The target is UPF0102 protein HY57_06260 from Xanthomonadales: MRAAGAAFEQRACVELQRAGFVLLDRNYTTRYGELDLVMLEGDTVVFVEVRHRLHASHGGAAASVTASKQARLVAAAQLWLSTHPKHAQHACRFDVVSYDGAGANARMAHWRHAFESC

The starting nanobody, numbered sequentially along its chain: QVQLQESGGGLVQPGGSLRLSCAASGFTSDNSLTSWVRQAPGEGREWVSYIFYDDDVTYYARSVKGRFTIARDNVKNTLYLLMDSLKSDDTAVYYCARFNFNSSSGILRLHWGQGTQVTVSS

The two are predicted to dock like this:
Amino acid sequence: MRAAGAAFEQRACVELQRAGFVLLDRNYTTRYGELDLVMLEGDTVVFVEVRHRLHASHGGAAASVTASKQARLVAAAQLWLSTHPKHAQHACRFDVVSYDGAGANARMAHWRHAFESC
Amino acid sequence: QVQLQESGGGLVQPGGSLRLSCAASGFTSDNSLTSWVRQAPGEGREWVSYIFYDDDVTYYARSVKGRFTIARDNVKNTLYLLMDSLKSDDTAVYYCARFNFNSSSGILRLHWGQGTQVTVSS
């Protein structure tokens, strides 16, 4: 469902821009992984993973990204920052935007600091 | 507390060689990109070389490729820059930079050492 994924990435981008985020990059691809959206909130670089699930999940509170996927996203982020040095001086974090449901009725949730361990 | 300490700089003649070292402490992630960055007087910082911790993939700025070699010793937690065929244009303060990902907070941050001076003088 690649086209559906791109549509949800675009929706996430628009919603985050309404919330005051600035788009820095999108679909940044490395040998380690792909960064869906790279945004700026104030002085913080925010790497946003956009996810879509057709069914609301009872265990989806973490919107969990596997440890392996997390490691690959962190590697891709480090490469992005190394090639964009004016942004490398600031703290960076990882967020998830999830869409649950089908089509235009899918409900959005924004999970700030999504890679925090408990 | 994460820390980086560079050493090995000095005064050398053109064509000479130096080995820079960067000792790291307090870093817990094995999958970190670690780099050498230099700053000449009155210039911005120029990215020289980097290496990923896990897969030995290395990158070099065009100005140093073929002359400089980045290497690491994971047992000693030390990054090296082997500099050969030094030119006056290589005169700069050399910094080690390393990312740290704090899994408890989810924050990714780049850390810098204090730098070591390399002077290539004819």
């Amino acid at each position: 469902m690649r086209a559906a994924g791109a549509a949800f990435e675009q929706r996430a981008c628009v919603e985050l821009q309404r919330a005051g985020f600035v788009l820095l990059d999108r679909n940044y691809t490395t040998r380690y992984g792909e960064l869906d959206l790279v945004m700026l909130e104030g002085d913080t670089v925010v790497f946003v993973e956009v996810r879509h699930r057709l069914h609301a999940s009872h265990g989806g509170a973490a919107a969990s990204v596997t440890a392996s996927k997390q490691a690959r996203l962190v590697a891709a982020a480090q490469l992005w920052l190394s090639t964009h040095p004016k942004h490398a001086q600031h703290a960076c974090r990882f967020d998830v935007v999830s869409y649950d449901g089908a089509g235009a009725n899918a409900r959005m949730a924004h999970w700030r600091h999504a890679f925090e361990s408990c | 507390q994460v820390q980086l300490q560079e050493s090995g700089g000095g005064l050398v003649q053109p064509g000479g060689s130096l080995r820079l070292s960067c000792a790291a402490s307090g870093f817990t992630s094995d999958n970190s990109l670690t780099s050498w960055v230099r700053q000449a007087p009155g210039e911005g910082r120029e990215w020289v070389s980097y290496i990923f911790y896990d897969d030995d993939v290395t990158y070099y700025a065009r100005s140093v490729k073929g002359r400089f070699t980045i290497a690491r010793d994971n047992v000693k937690n030390t990054l090296y820059l082997l500099m050969d065929s030094l030119k006056s244009d290589d005169t700069a303060v050399y910094y080690c930079a390393r990312f740290n990902f704090n899994s408890s907070s989810g924050i990714l941050r780049l850390h810098w050492g204090q730098g070591t001076q390399v002077t290539v003088s004819s």

Every structure and binding outcome here is computed, and none has been measured.

## F101Q

What happens when the binder's CDR3 takes the mutation F101Q? Predicted affinity falls sharply. In the starting design, our first template, F101 rests against target residues V74, F94 and F115. With glutamine, no reliable binding mode emerges, probably because a polar amide is a poor partner for this hydrophobic patch.

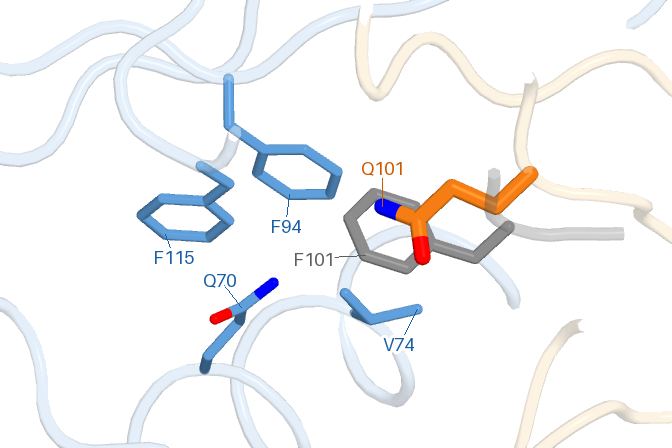
F101Q laid onto the template's pose, with the old side chain gray, the new one orange and target V74, F94 and F115 blue. These views use one predicted model apiece and draw its polar contacts as dashes; a bond that most other predictions lack is treated as absent in the text.

## R109P

How does R109P, further along CDR3, fare? The calculation strongly disfavors it. R109 lies against target A91, whereas the proline candidate cannot be placed with confidence. Proline restricts the backbone and lacks an amide hydrogen, so it may distort the loop.

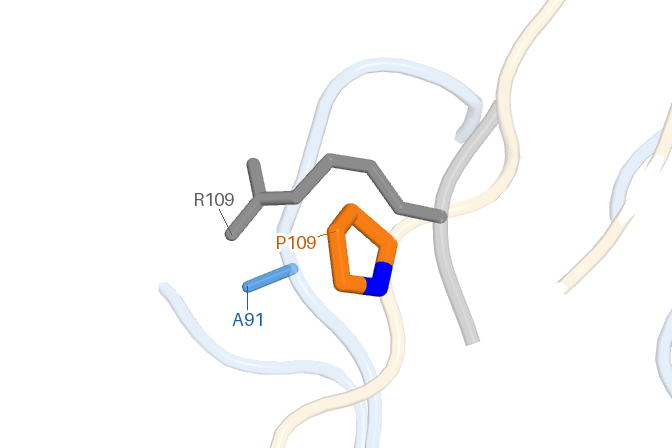
R109P beside target A91.

## F52Y and L110N

What about pairing F52Y in CDR2 with L110N in CDR3? Together they are predicted to be highly deleterious. F52 contacts target Y32 and A75, while L110 only grazes target A88. The candidate has no dependable pose, and either added polar group could be responsible.

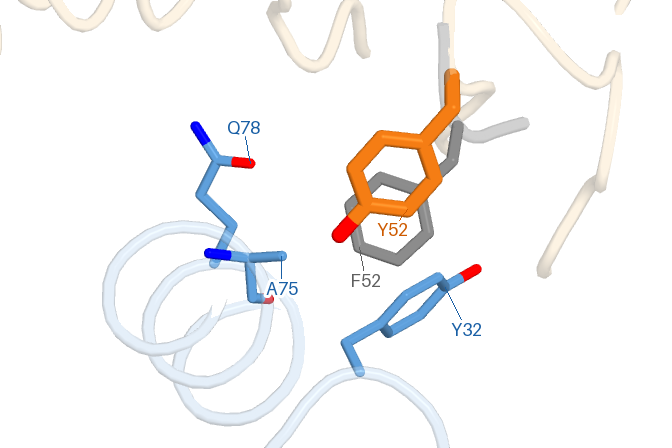
F52Y with target Y32, A75 and Q78.

## L108T

Does CDR3 tolerate L108T? No, the modelled interface deteriorates badly. L108 nestles against target A77, Q78 and F94, and its backbone hydrogen-bonds to that of target C92. Threonine yields no convincing complex, suggesting that a shorter, polar side chain cannot fill the site.

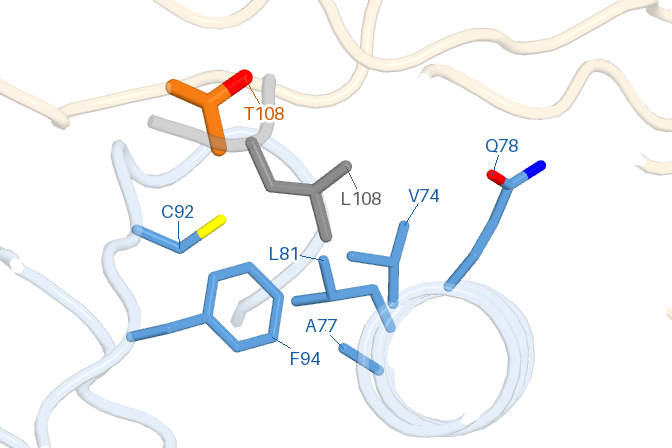
L108T among target A77, Q78, C92 and F94.

## Y53F and S104Q

What comes of combining Y53F in CDR2 with S104Q in CDR3? Predicted affinity rises substantially, and both mutations enter the template. S104 only brushes target E116 and S117, but Q104 forms a backbone-to-backbone hydrogen bond with S117, perhaps because glutamine shifts the loop's preferred shape. Binder position 53 has no consistent contact before or after, though neither mutation can be credited alone.

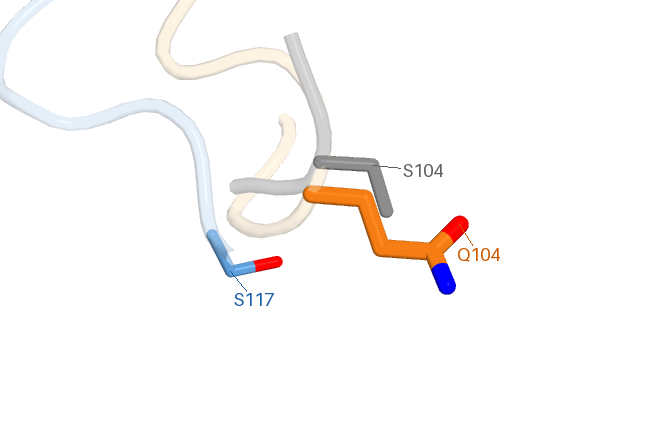
S104Q next to target S117.

## F101V and L108A

Can CDR3 manage with the smaller side chains of F101V and L108A? The pair is expected to reduce affinity greatly. F101 and L108 share target F94 and cover the nonpolar surface around it. Trimming both leaves no credible pose, which suggests that size matters as well as hydrophobicity.

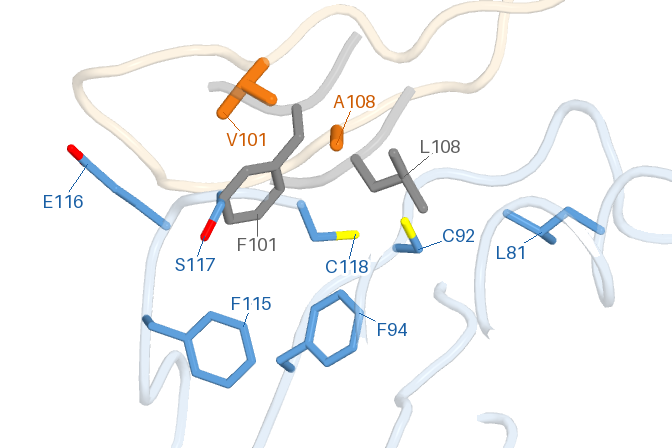
F101V and L108A with target L81, C92, F94 and F115.

## G106S

What if G106S adds a small side chain to CDR3? The result is strongly disfavored by the calculation. G106 skims the target near F94 and F115. Serine hydrogen-bonds to the backbones of both and touches target H113, but binder Q104 loses its backbone bond to target S117, and binder I107 and R109 leave target A91. The new contacts appear to come at the expense of the loop's overall fit.

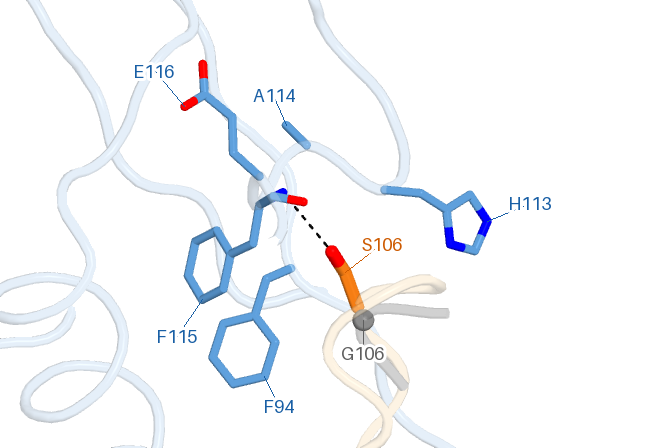
G106S near target F94, H113 and F115.

## G106R

How does the long, charged side chain of G106R compare with the template's glycine? Predicted affinity falls steeply. Arginine forms a salt bridge with target E116 and contacts target H113, yet the binder shifts. Despite some gains elsewhere, its F101 loses target V74 and its N31 loses a hydrogen bond to target Q78. Both substitutions suggest that this position needs glycine's compactness or flexibility.

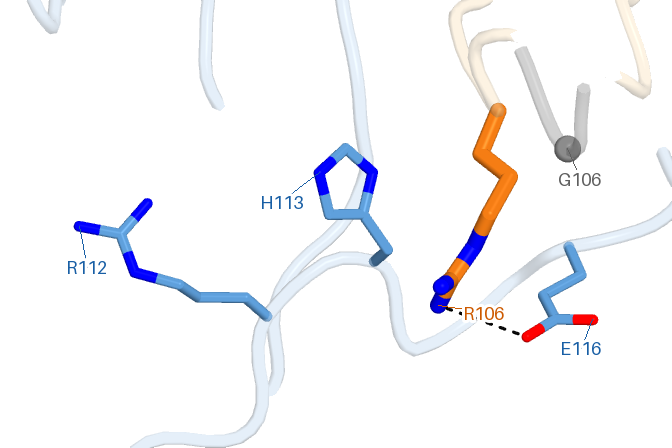
G106R with target R112, H113 and E116, the old binder laid onto the new pose.

## S105Y

What does S105Y do next door? It is predicted to be very deleterious. S105 makes only glancing contact with target E116. Tyrosine brings a backbone hydrogen bond to target H113, but binder Q104 loses its backbone pairing with target S117, and binder I107 leaves target A91. Accommodating the ring may pull the loop out of place.

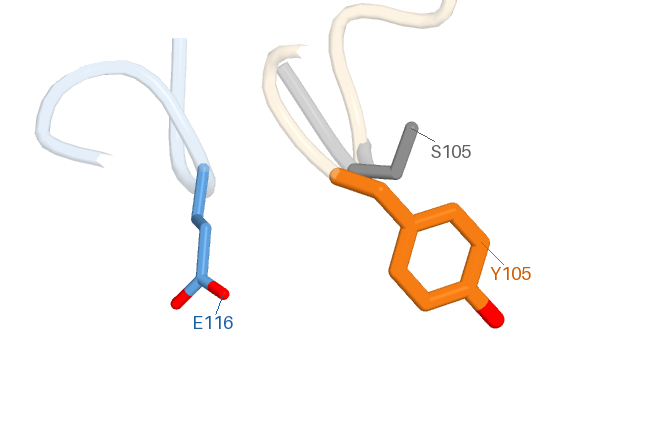
S105Y beside target E116.

## F52R and S105K

How do the positive charges of F52R in CDR2 and S105K in CDR3 fare? The modelled interface deteriorates severely. F52 lies against target Y32, A75 and Q78, S105 hardly engages the target, and the candidate finds no trustworthy pose. Losing the ring or placing a like charge near target R31 could explain this, although the lysine may contribute.

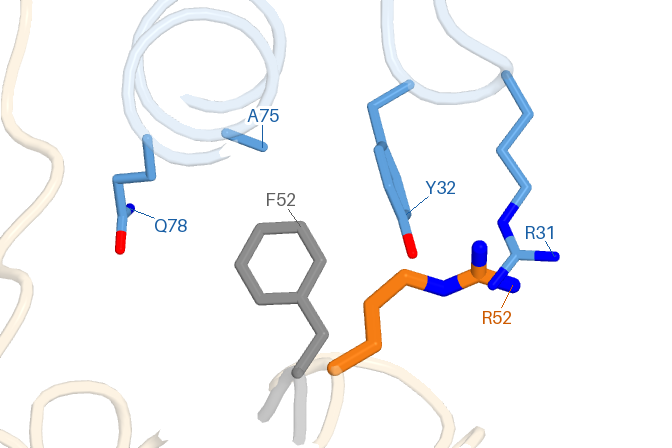
F52R laid onto the template's pose, with target R31, Y32, A75 and Q78.

## F99W

What does a larger ring, F99W, bring to the start of CDR3? A large fall in predicted affinity. Tryptophan keeps phenylalanine's contacts with target Q78 and L81, reaches target A88 and hydrogen-bonds to target S82. Binder R109 does lose target A91, but the contacts do not readily explain so large a drop.

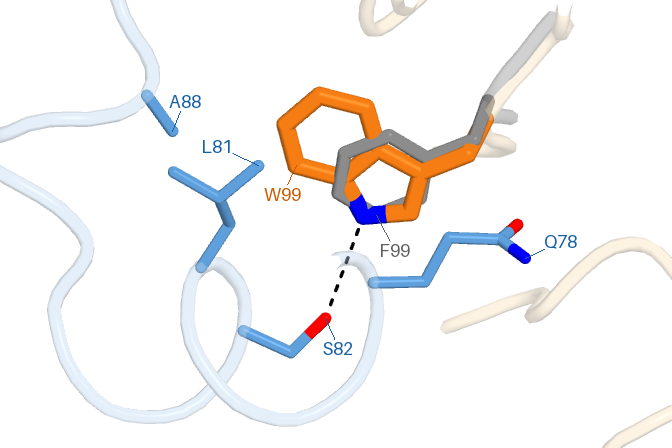
F99W among target Q78, L81, S82 and A88.

## V57T and I107T

Can threonine serve in both CDR2 and CDR3, as V57T and I107T? The calculation heavily disfavors this candidate. V57 leans on target R31, and I107 on target A91 and R93. The threonines keep only faint or unsteady contact, and the binder docks differently. Lost nonpolar surface at either position is a plausible cause.

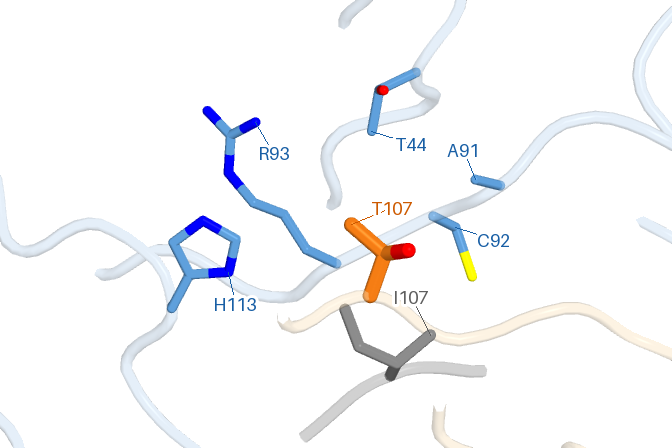
I107T with target T44, A91, R93 and H113.

## F99S

What if F99S removes that CDR3 ring altogether? This is expected to reduce affinity, though less than F99W. Serine still touches target Q78 and adds a hydrogen bond to it, but gives up target L81. Binder L108 picks up that contact, which may cushion the loss. Phenylalanine seems the best fit of the three residues.

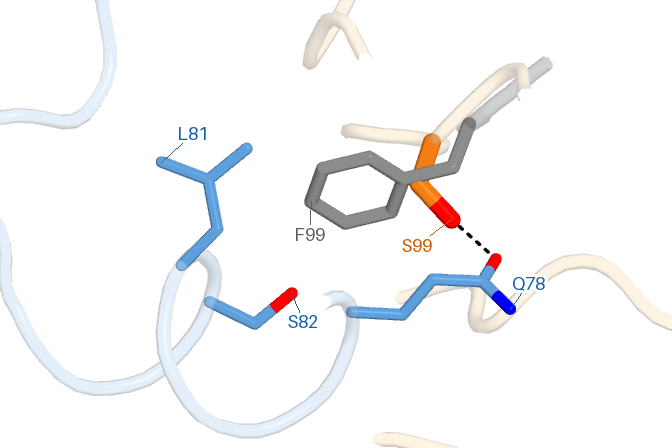
F99S near target Q78, L81 and S82.

## D55A and L108I

What follows from D55A in CDR2 together with L108I in CDR3? The modelled interface deteriorates markedly. Alanine cannot make D55's salt bridge to target R31 or its hydrogen bond to target Y32. Isoleucine, branched closer to the backbone than leucine, holds target C92 and F94 but loses A77 and Q78. Either set of losses could account for the outcome.

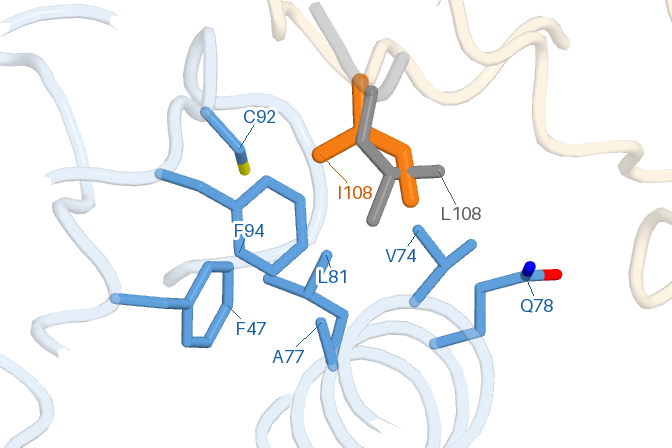
L108I among target A77, Q78, C92 and F94.

## L33S and F101L

How does the binder respond to L33S in CDR1 plus F101L in CDR3? Predicted affinity falls a long way, and the pose changes. Serine retains the backbone hydrogen bond to target Q78 but loses leucine's packing against target Q78, L79 and S82. L101 meets target E116 instead of the hydrophobic patch. This fits a need for phenylalanine there, without isolating it.

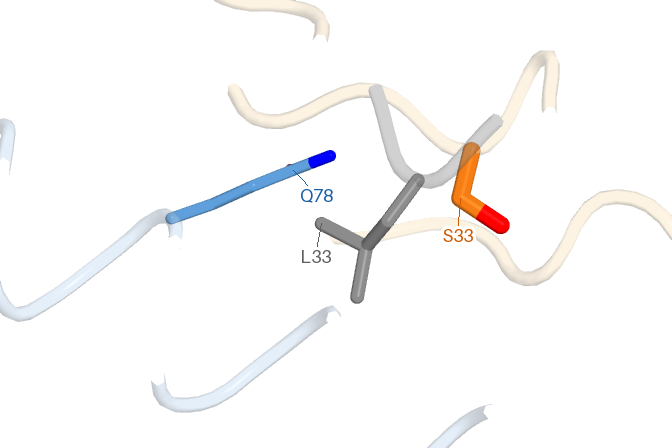
L33S beside target Q78, the old binder laid onto the new pose.

## I107N

What is the effect of I107N alone in CDR3? It is predicted to be strongly deleterious. Isoleucine spans target A91 and R93, whereas asparagine keeps only A91, and the binder sits differently. As with threonine, a polar group seems ill suited to lying against alanine and the hydrocarbon stem of arginine.

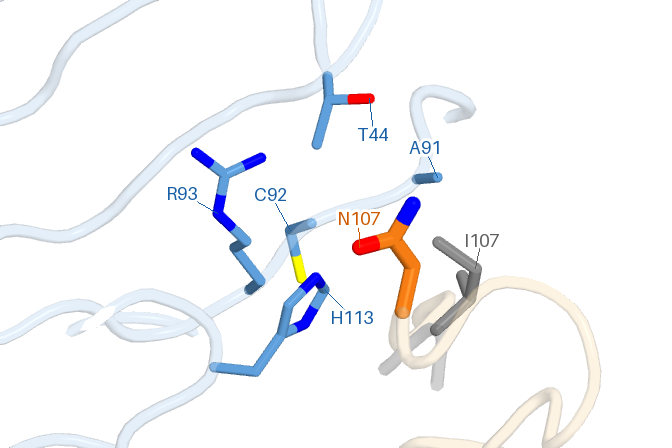
I107N with target A91, C92 and R93, the old binder laid onto the new pose.

## T58I

Where does T58I in CDR2 lead? The modelled interface improves, and the mutation joins the template. T58 has no lasting contact, while isoleucine reaches target Y32 and L79, whose nonpolar surfaces probably suit it. Nearby, binder D56 gains a salt bridge to target R31 and a hydrogen bond to target Y32.

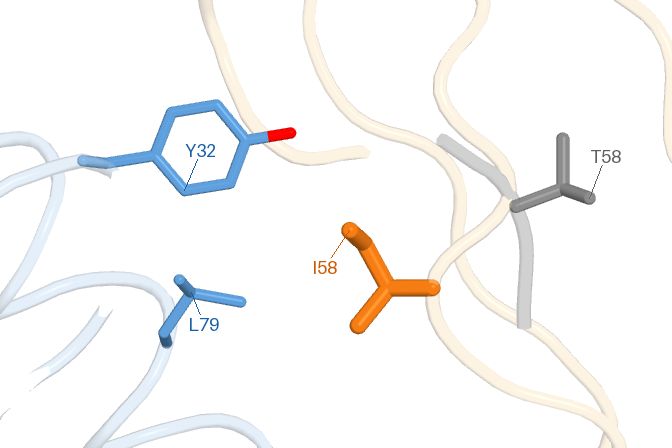
T58I with target Y32 and L79.

## What the predictions favor

The best design carries Y53F, T58I and S104Q, and its predicted affinity is far above the start's: QVQLQESGGGLVQPGGSLRLSCAASGFTSDNSLTSWVRQAPGEGREWVSYIFFDDDVIYYARSVKGRFTIARDNVKNTLYLLMDSLKSDDTAVYYCARFNFNSQSGILRLHWGQGTQVTVSS

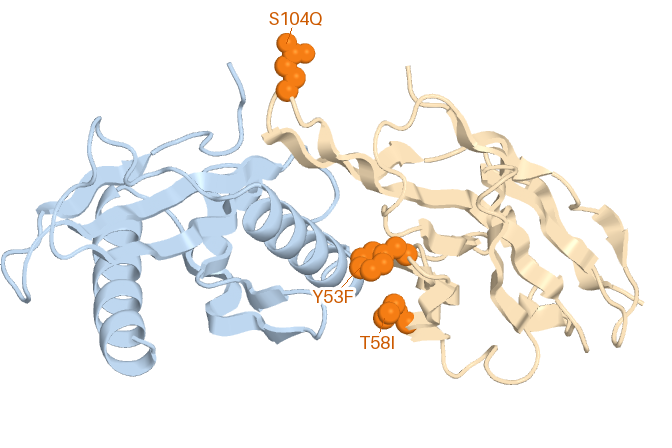
The whole complex, with the target pale blue, the binder pale orange and the side chains of Y53F, T58I and S104Q as orange spheres.

The predictions favor well-fitted hydrophobic side chains in CDR3: phenylalanine at 101 for target V74, F94 and F115, leucine at 108 for target A77, Q78 and F94, phenylalanine at 99 for target Q78 and L81, and isoleucine at 107 for target A91. Backbone hydrogen bonds tie binder L108 to target C92 and binder Q104 to target S117.

Elsewhere, the preferred design covers target Y32, A75, Q78 and L79 with the binder's nonpolar L33, F52, F53 and I58. It also offers target R31 an aspartate from CDR2, now D56 in place of D55.

The calculations argue against polar replacements at binder positions 99, 101, 107 and 108, tryptophan at 99, proline at 109, a bulky ring at 105 and replacing G106. Extra contacts alone do not ensure higher predicted affinity, particularly when they cost CDR3 its existing hold on the target.